# Editing a minibinder against a DUF2384 protein

The target is a DUF2384 domain-containing protein from Gammaproteobacteria: MATATLKSFKPKLPHKANFWFMLGIEDAETGRTDAVHKGFEPKVYRNIVERVKLSQSEFQHVTLIPVSTIKRRLKNEERFNTQESDAIYRLAMLLKLATELFDDEERALGWMRENVYGLGGKRPLDMVSTTVDFEIVKDLIGRLEHGVFS

The starting design is a 74-residue minibinder: MSKEAREYKKKFKEYLSELKSKGGIPKHMAEFIEDQFEKNLKIAENDPEAREEALNKLKNIVNLLEEFLEEMAQ

Predicted starting complex, target first:
Amino acid sequence: MATATLKSFKPKLPHKANFWFMLGIEDAETGRTDAVHKGFEPKVYRNIVERVKLSQSEFQHVTLIPVSTIKRRLKNEERFNTQESDAIYRLAMLLKLATELFDDEERALGWMRENVYGLGGKRPLDMVSTTVDFEIVKDLIGRLEHGVFS
Amino acid sequence: MSKEAREYKKKFKEYLSELKSKGGIPKHMAEFIEDQFEKNLKIAENDPEAREEALNKLKNIVNLLEEFLEEMAQ
Repeated sequence: MATATLKSFKPKLPHKANFWFMLGIEDAETGRTDAVHKGFEPKVYRNIVERVKLSQSEFQHVTLIPVSTIKRRLKNEERFNTQESDAIYRLAMLLKLATELFDDEERALGWMRENVYGLGGKRPLDMVSTTVDFEIVKDLIGRLEHGVFS
Repeated sequence: MSKEAREYKKKFKEYLSELKSKGGIPKHMAEFIEDQFEKNLKIAENDPEAREEALNKLKNIVNLLEEFLEEMAQ
């Protein structure tokens, strides 16, 4: 921490370089793996629902974590377990990949909520709940990226 | 505009219109794809050094829309 900067200098954090940090997740890839295994703290939940703009019931729908579990984790400041944290991680990764593709978080959030024919009429948000579904939406993002940028 | 770019633009309009009429493309995705197509079309028209790369990107976008249409037919 720079001691000289109390009132003269507060650098802006680069949003893309600090995506994981702003959610409260270790930024280095090995740190993210360890964090999922250890379980995310409730602050990660608070940050991601604010950023994606999800209610508790919507978060339950997306991650399959019951609202009762969410409330208990928050009340007791208790870590989510590994499986719950892996689902939260997929949600964060969806936001990251969509934002990078569109280079516009608002457009990414809108797209994540639209029904997509290629996803069986589901929303990209609906594809977070399992690894099988999540791989399908990652493949779609990759196809868009390849078709547009390569 | 080159003949190649004109052909891609014709296919692009046709395929995108069909996807929109059949509800096969989300609004935000369609807007993104339109923006990228127009960007590369302008590059192909105005930048001789980047023209070949831009034309290839136009082709890739047209192929992507064709893939979406084919998936809808299944």

The site has a hydrophobic core of target residues Leu101, Phe102, Trp111, Leu140, Leu144, Val148 and Phe149, accompanied by charged Arg107 and Arg143 and a loop running from Glu114 to Tyr117. The binder meets it with helix 2, the preceding loop and helix 3. Residues numbered above 100 are the target's, and the rest are the binder's unless noted.

All structures and effects on binding here are computed, not measured, and may be mistaken. Each step edits the best design so far, called the reference.

## Step 1

Phe68Tyr/Glu71Asn changes helix 3, where Phe68 lies against the target's Leu140, Arg143 and Leu144, and Glu71 pairs with Arg143. The predicted effect is strongly negative, and the starting design remains the reference. Tyr68 only grazes Leu144, while Asn71 trades the salt bridge for a backbone hydrogen bond with Tyr117. The added hydroxyl may suit the leucine patch poorly, though the lost charge could also matter.

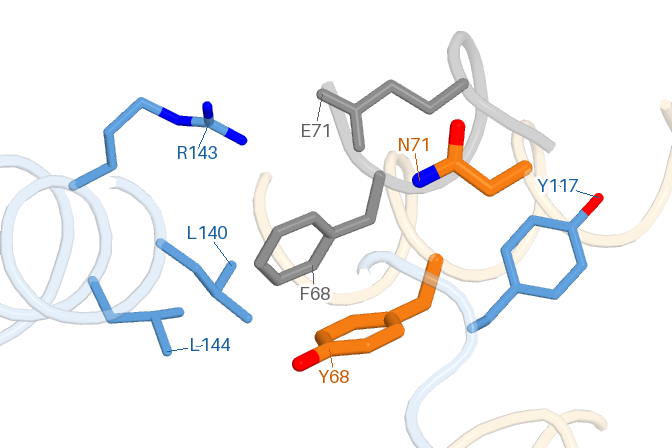
Phe68Tyr/Glu71Asn, with old side chains gray, new ones orange, and target Tyr117, Leu140, Arg143 and Leu144 blue. Throughout, dashed lines are the polar contacts of just the one model drawn; a bond that most other predictions lack is treated as absent in the text.

## Step 2

In His28Asn/Asp35Glu/Glu67Gln/Phe68Ala, the outgoing His28 touches Arg107, Gly110, Trp111 and Glu114. Asp35 and Glu67 pair with Arg107 and Arg143 respectively, and Phe68 covers the leucine patch. The variant is a much poorer predicted binder and is dropped. It cannot be placed reliably on the target; losing the large ring at 68 is one plausible cause.

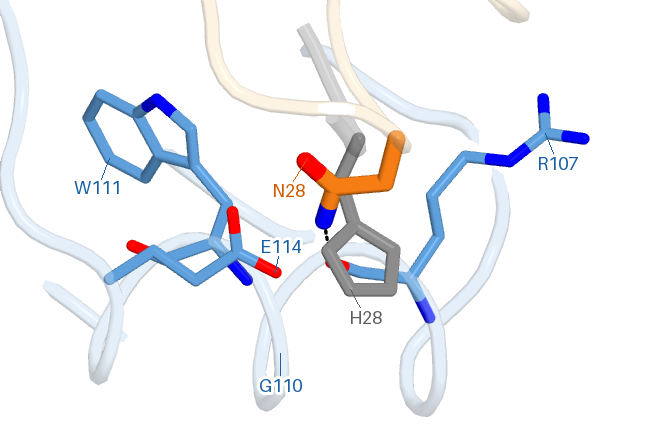
His28Asn beside target Arg107, Gly110, Trp111 and Glu114.

## Step 3

His28Ser/Lys39Leu alters helix 2, where His28 hydrogen-bonds to Glu114 and Lys39 has no lasting target contact. The predicted effect is strongly positive, making this the reference. Ser28 keeps both the backbone and side-chain hydrogen bonds to Glu114 and still touches Trp111, while Leu39 finds no steady partner. Serine may supply the same bonds with less crowding, but leucine could also help by stabilizing the helix.

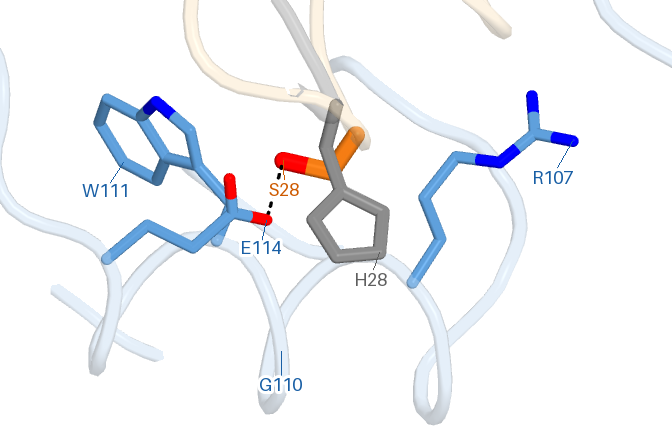
His28Ser with target Arg107, Gly110, Trp111 and Glu114.

## Step 4

Next comes Pro26Lys/Gln36Glu/Leu39Ala/Lys57Arg. Loop residue Pro26 rests on Trp111, Glu114 and Val116, Gln36 on Val148 and Phe149, and Lys57 on Ser150; Leu39 has no partner. Predicted binding is far poorer, so the reference stands. No dependable binding mode emerges. A loosened loop or a new charge beside hydrophobic residues might be responsible.

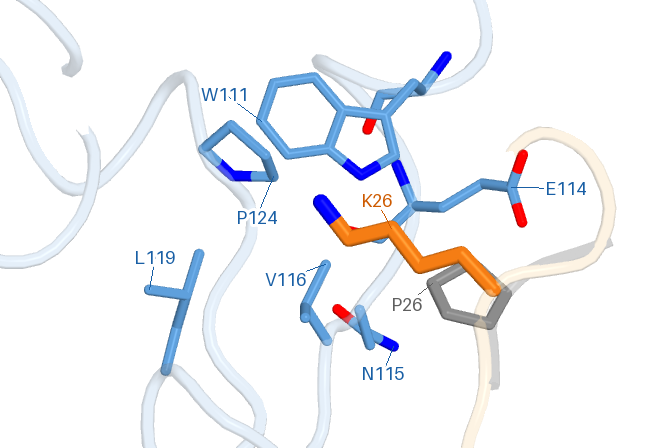
Pro26Lys, overlaid on the earlier pose, near target Trp111, Glu114, Asn115 and Val116.

## Step 5

Phe68Gln/Glu71Trp replaces the ring on Leu140 and Leu144 and an acid facing Arg143. The predicted effect is large and negative, and neither edit is kept. The binder's placement becomes uncertain, suggesting that an aromatic at 71 cannot make up for the ring and charge removed.

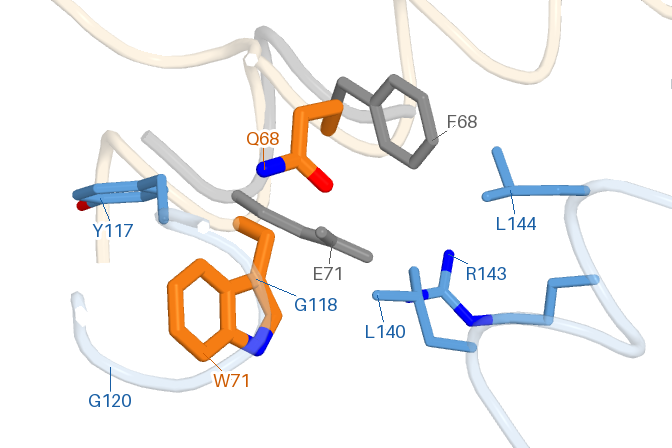
Phe68Gln/Glu71Trp near target Tyr117, Leu140, Arg143 and Leu144.

## Step 6

Before Lys27Pro/Glu67Ser, Lys27 makes a backbone hydrogen bond to Glu114 and Glu67 a salt bridge to Arg143. The result is a better predicted binder and becomes the reference. Pro27 now leans on Glu114, and Ser67 hydrogen-bonds to Arg143. Elsewhere, Met29 reaches Phe102 and Phe32 reaches Arg107, while Leu64 leaves Leu144 and Phe68 leaves Leu140. Proline may stiffen the start of helix 2, although the two edits cannot be separated.

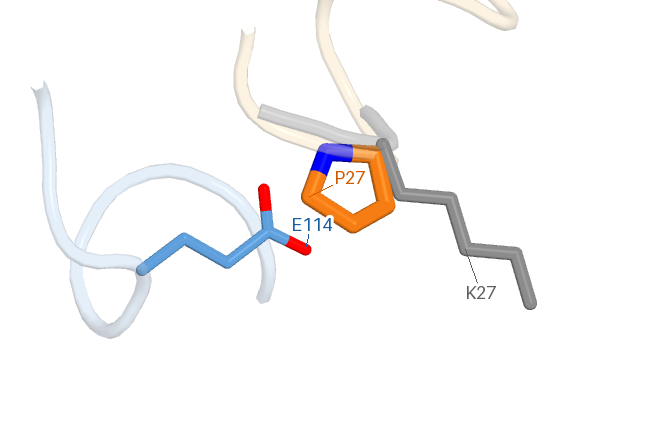
Lys27Pro next to target Glu114.

## Step 7

Phe32Leu/Ala50Lys replaces a ring touching Leu101, Phe102, Arg107, Val148 and Phe149, along with a helix 3 alanine that brushes the target's Ala2. The predicted effect is about neutral, and the reference is unchanged. Leu32 holds just Leu101 and Phe102, and Lys50 has no stable contact. A smaller hydrophobic side chain therefore seems sufficient at 32.

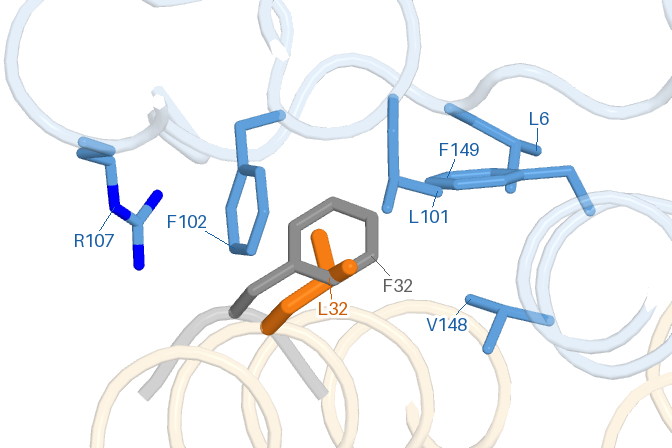
Phe32Leu among target Leu101, Phe102, Arg107, Val148 and Phe149.

## Step 8

Met29Glu/Phe32Leu/Glu34Gln/Ile61Met spans both helices. Met29 touches Phe102, Trp111 and Leu144, Phe32 covers the patch around Leu101, Glu34 has no steady partner, and Ile61 skims Gly147 and Val148. The predicted effect is positive, and all four edits enter the reference.

Glu29 hydrogen-bonds to Trp111 while still lying against it and Leu144. Leu32 contacts Leu101, Phe102 and Phe149, and Gln34 stays free. Met61 rests on Val148, and its backbone bonds to that of Gly147. A carboxylate partner for the indole NH and a closer seating of helix 3 are both plausible contributors, but neither is isolated.

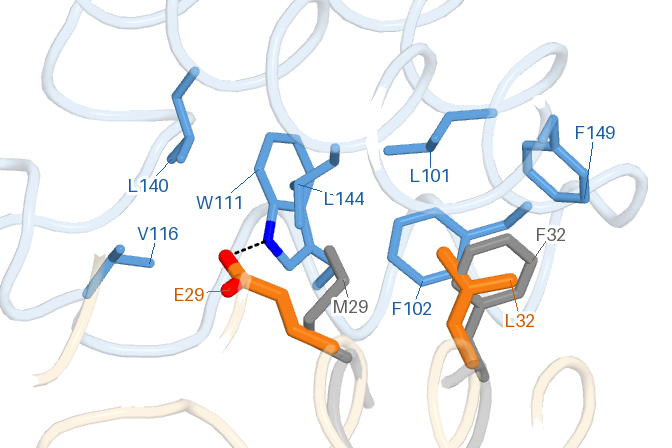
Met29Glu/Phe32Leu with target Leu101, Phe102, Trp111, Leu144 and Phe149.

## Step 9

Ser28Ile/Met61Val exchanges the serine bonded to Glu114 and the methionine on Val148 for branched side chains. This is a poorer predicted binder and is set aside. Ile28 touches more of the target but loses the side-chain hydrogen bond, and Val61 keeps the Gly147 bond without reaching Val148. Extra packing at 28 apparently does not repay these losses.

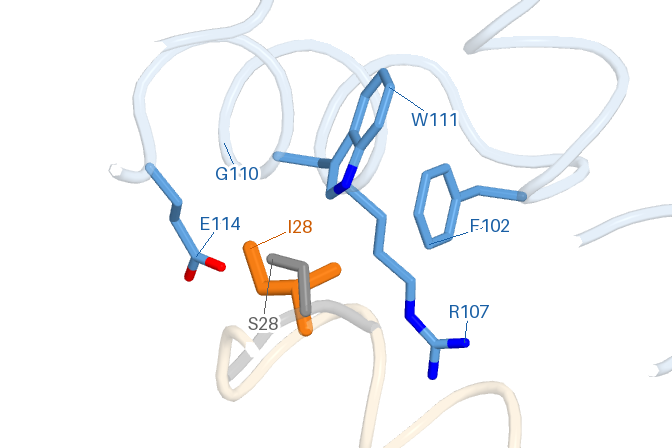
Ser28Ile beside target Phe102, Arg107, Gly110, Trp111 and Glu114.

## Step 10

Gly24Ala/Asp35Ser involves a loop glycine that lightly touches Tyr117 and an aspartate paired with Arg107. Predicted binding is essentially unchanged, so the reference stays. Ala24 settles against Tyr117, while Ser35 lets go of the target. Either the salt bridge is worth little or the new contact offsets its loss.

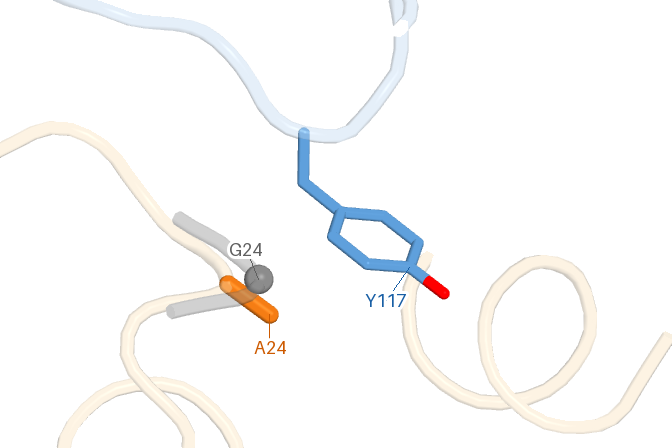
Gly24Ala next to target Tyr117.

## Step 11

In Glu31His/Leu32His/Leu64Ile/Glu71Tyr, the outgoing Glu31 and Glu71 pair with Arg107 and Arg143 respectively. Leu32 sits on Leu101, Phe102 and Phe149, and Leu64 on Leu144 and Gly147. The predicted effect is strongly negative, and the edits are discarded. The modelled complex is too uncertain to read, but a polar imidazole at 32 and the removal of both acids are reasonable suspects.

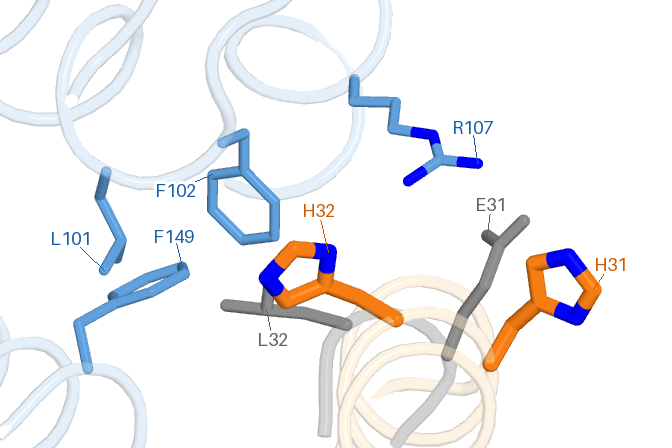
Glu31His/Leu32His, overlaid on the earlier pose, with target Leu101, Phe102, Arg107 and Phe149.

## Step 12

Pro27Tyr/Leu32Ala/Phe68Gln/Met72Val changes Pro27 on Glu114, Met72 on Tyr117, and Leu32 and Phe68 on their hydrophobic patches. A far poorer predicted binder results, leaving the reference in place. It has no well-defined position on the target, perhaps because both helices give up hydrophobic surface at once.

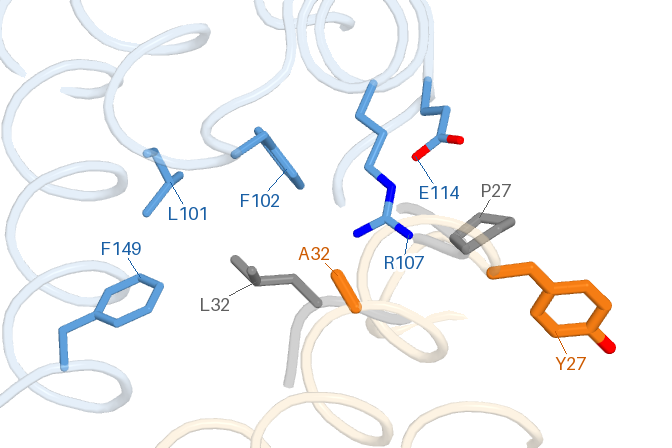
Pro27Tyr/Leu32Ala, overlaid on the earlier pose, near target Leu101, Phe102, Glu114 and Phe149.

## Step 13

The edits are Pro27Asp/Ile33Trp/Asn60Leu/Ser67Tyr. Pro27 touches Glu114, Ile33 grazes Leu144 and Val148, Asn60 hydrogen-bonds to the backbone of Ser150, and Ser67 bonds to Arg143. The predicted effect is sharply negative, and nothing carries forward. Without a trustworthy complex the cause is unclear, though the bulky aromatics may crowd the interface.

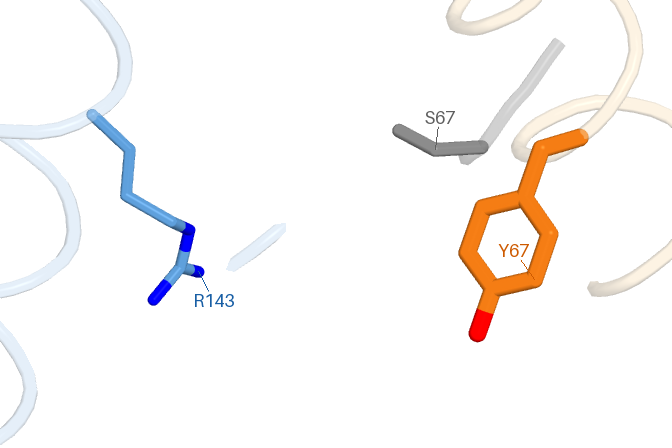
Ser67Tyr beside target Arg143.

## Step 14

Ser67Asp/Phe68Asp puts acids where Ser67 bonds to Arg143 and Phe68 covers Leu140, Arg143 and Leu144. Predicted binding is poorer, and the reference holds. Asp68 forms a salt bridge with Arg143, but Glu71 loses its own, Asp67 finds no steady partner, and Leu64 leaves Leu144. An ion pair seems a poor substitute for covering the leucines.

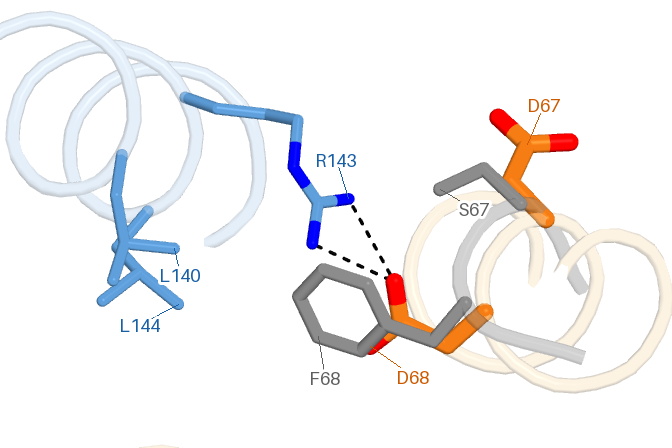
Ser67Asp/Phe68Asp with target Leu140, Arg143 and Leu144.

## Step 15

Asp35Asn/Gln36Arg alters the aspartate paired with Arg107 and the glutamine lying across Val148 and Phe149. The predicted effect is roughly neutral, and the edits are not adopted. Asn35 loses the salt bridge, while Arg36 keeps both contacts, probably through its long aliphatic stem. As in step 10, the charge at 35 looks dispensable, perhaps because Glu31 also pairs with Arg107.

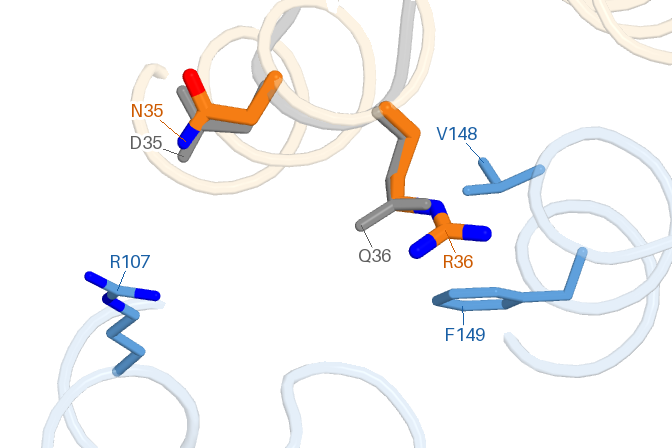
Asp35Asn/Gln36Arg near target Arg107, Val148 and Phe149.

## Step 16

Gly24Ser/Pro26Lys/Leu32His/Gln36Glu replaces Gly24 near Tyr117, Pro26 on Glu114 and Val116, and Leu32 and Gln36 on the hydrophobic surface around Phe149. The variant is a much poorer predicted binder and is dropped. Its docking is unresolved. It shares edits with steps 4 and 11, which casts suspicion on Lys26, His32 and Glu36 without singling one out.

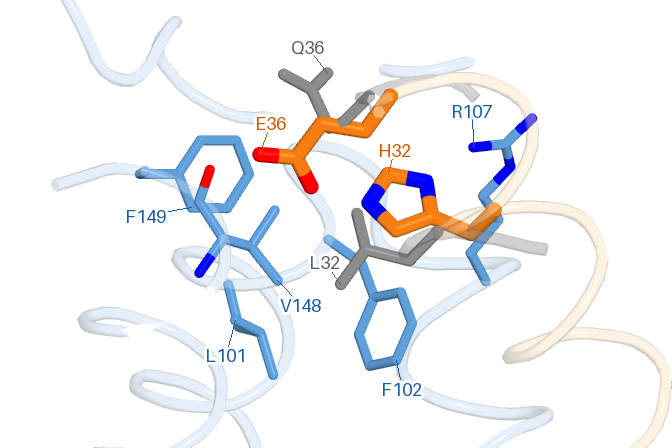
Leu32His/Gln36Glu, overlaid on the earlier pose, with target Leu101, Phe102, Val148 and Phe149.

## Step 17

Pro26Tyr/Glu29Tyr replaces the proline on Glu114 and Val116 and the glutamate bonded to Trp111. The predicted effect is strongly negative, so the reference is retained. Tyr26 keeps the proline's partners, but Tyr29 touches only Leu144, the binder shifts, and Met61 loses its bond to Gly147. The rings may be too large for the previous seating.

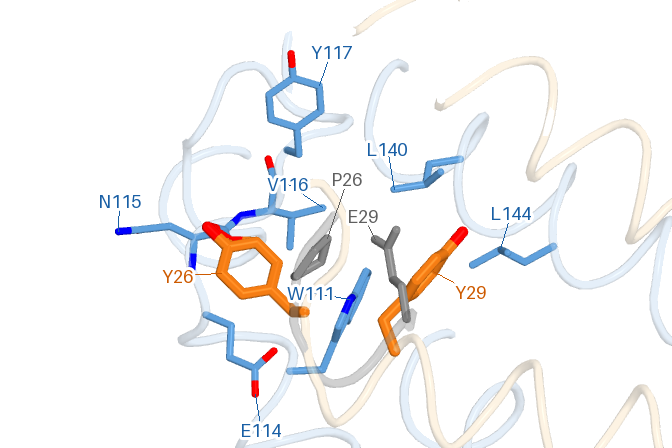
Pro26Tyr/Glu29Tyr among target Trp111, Glu114, Val116 and Leu144.

## What the target wants

The best design comes from step 8 and is a far better predicted binder than the start, with a confidently modelled interface. It carries Lys27Pro/His28Ser/Met29Glu/Phe32Leu/Glu34Gln/Lys39Leu/Ile61Met/Glu67Ser.

Its sequence is: MSKEAREYKKKFKEYLSELKSKGGIPPSEAELIQDQFELNLKIAENDPEAREEALNKLKNMVNLLESFLEEMAQ

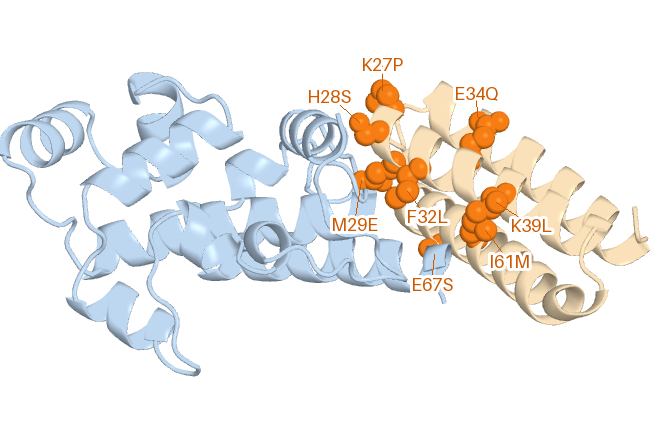
The final complex, with the target pale blue, the binder pale orange, and side chains that differ from the start as orange spheres.

Around the start of helix 2, the predictions favor prolines at 26 and 27 against the target loop, a small hydrogen-bonding residue at 28 for Glu114, and a flexible side chain such as glutamate at 29 for Trp111. Position 32 suits leucine or phenylalanine against Leu101 and Phe102. Glutamine or arginine at 36 can cover Val148 and Phe149, while the acid at 35 appears optional.

On helix 3, they favor methionine at 61 reaching Val148, leucine at 64 on Leu144, and phenylalanine at 68 over Leu140 and Leu144, with Ser67 and Glu71 engaging Arg143.

They disfavor polar replacements or alanine at 32 and 68, loss of Pro26, and bulky side chains at 28 and 29. Because every step combines edits, these preferences for individual positions remain inferences.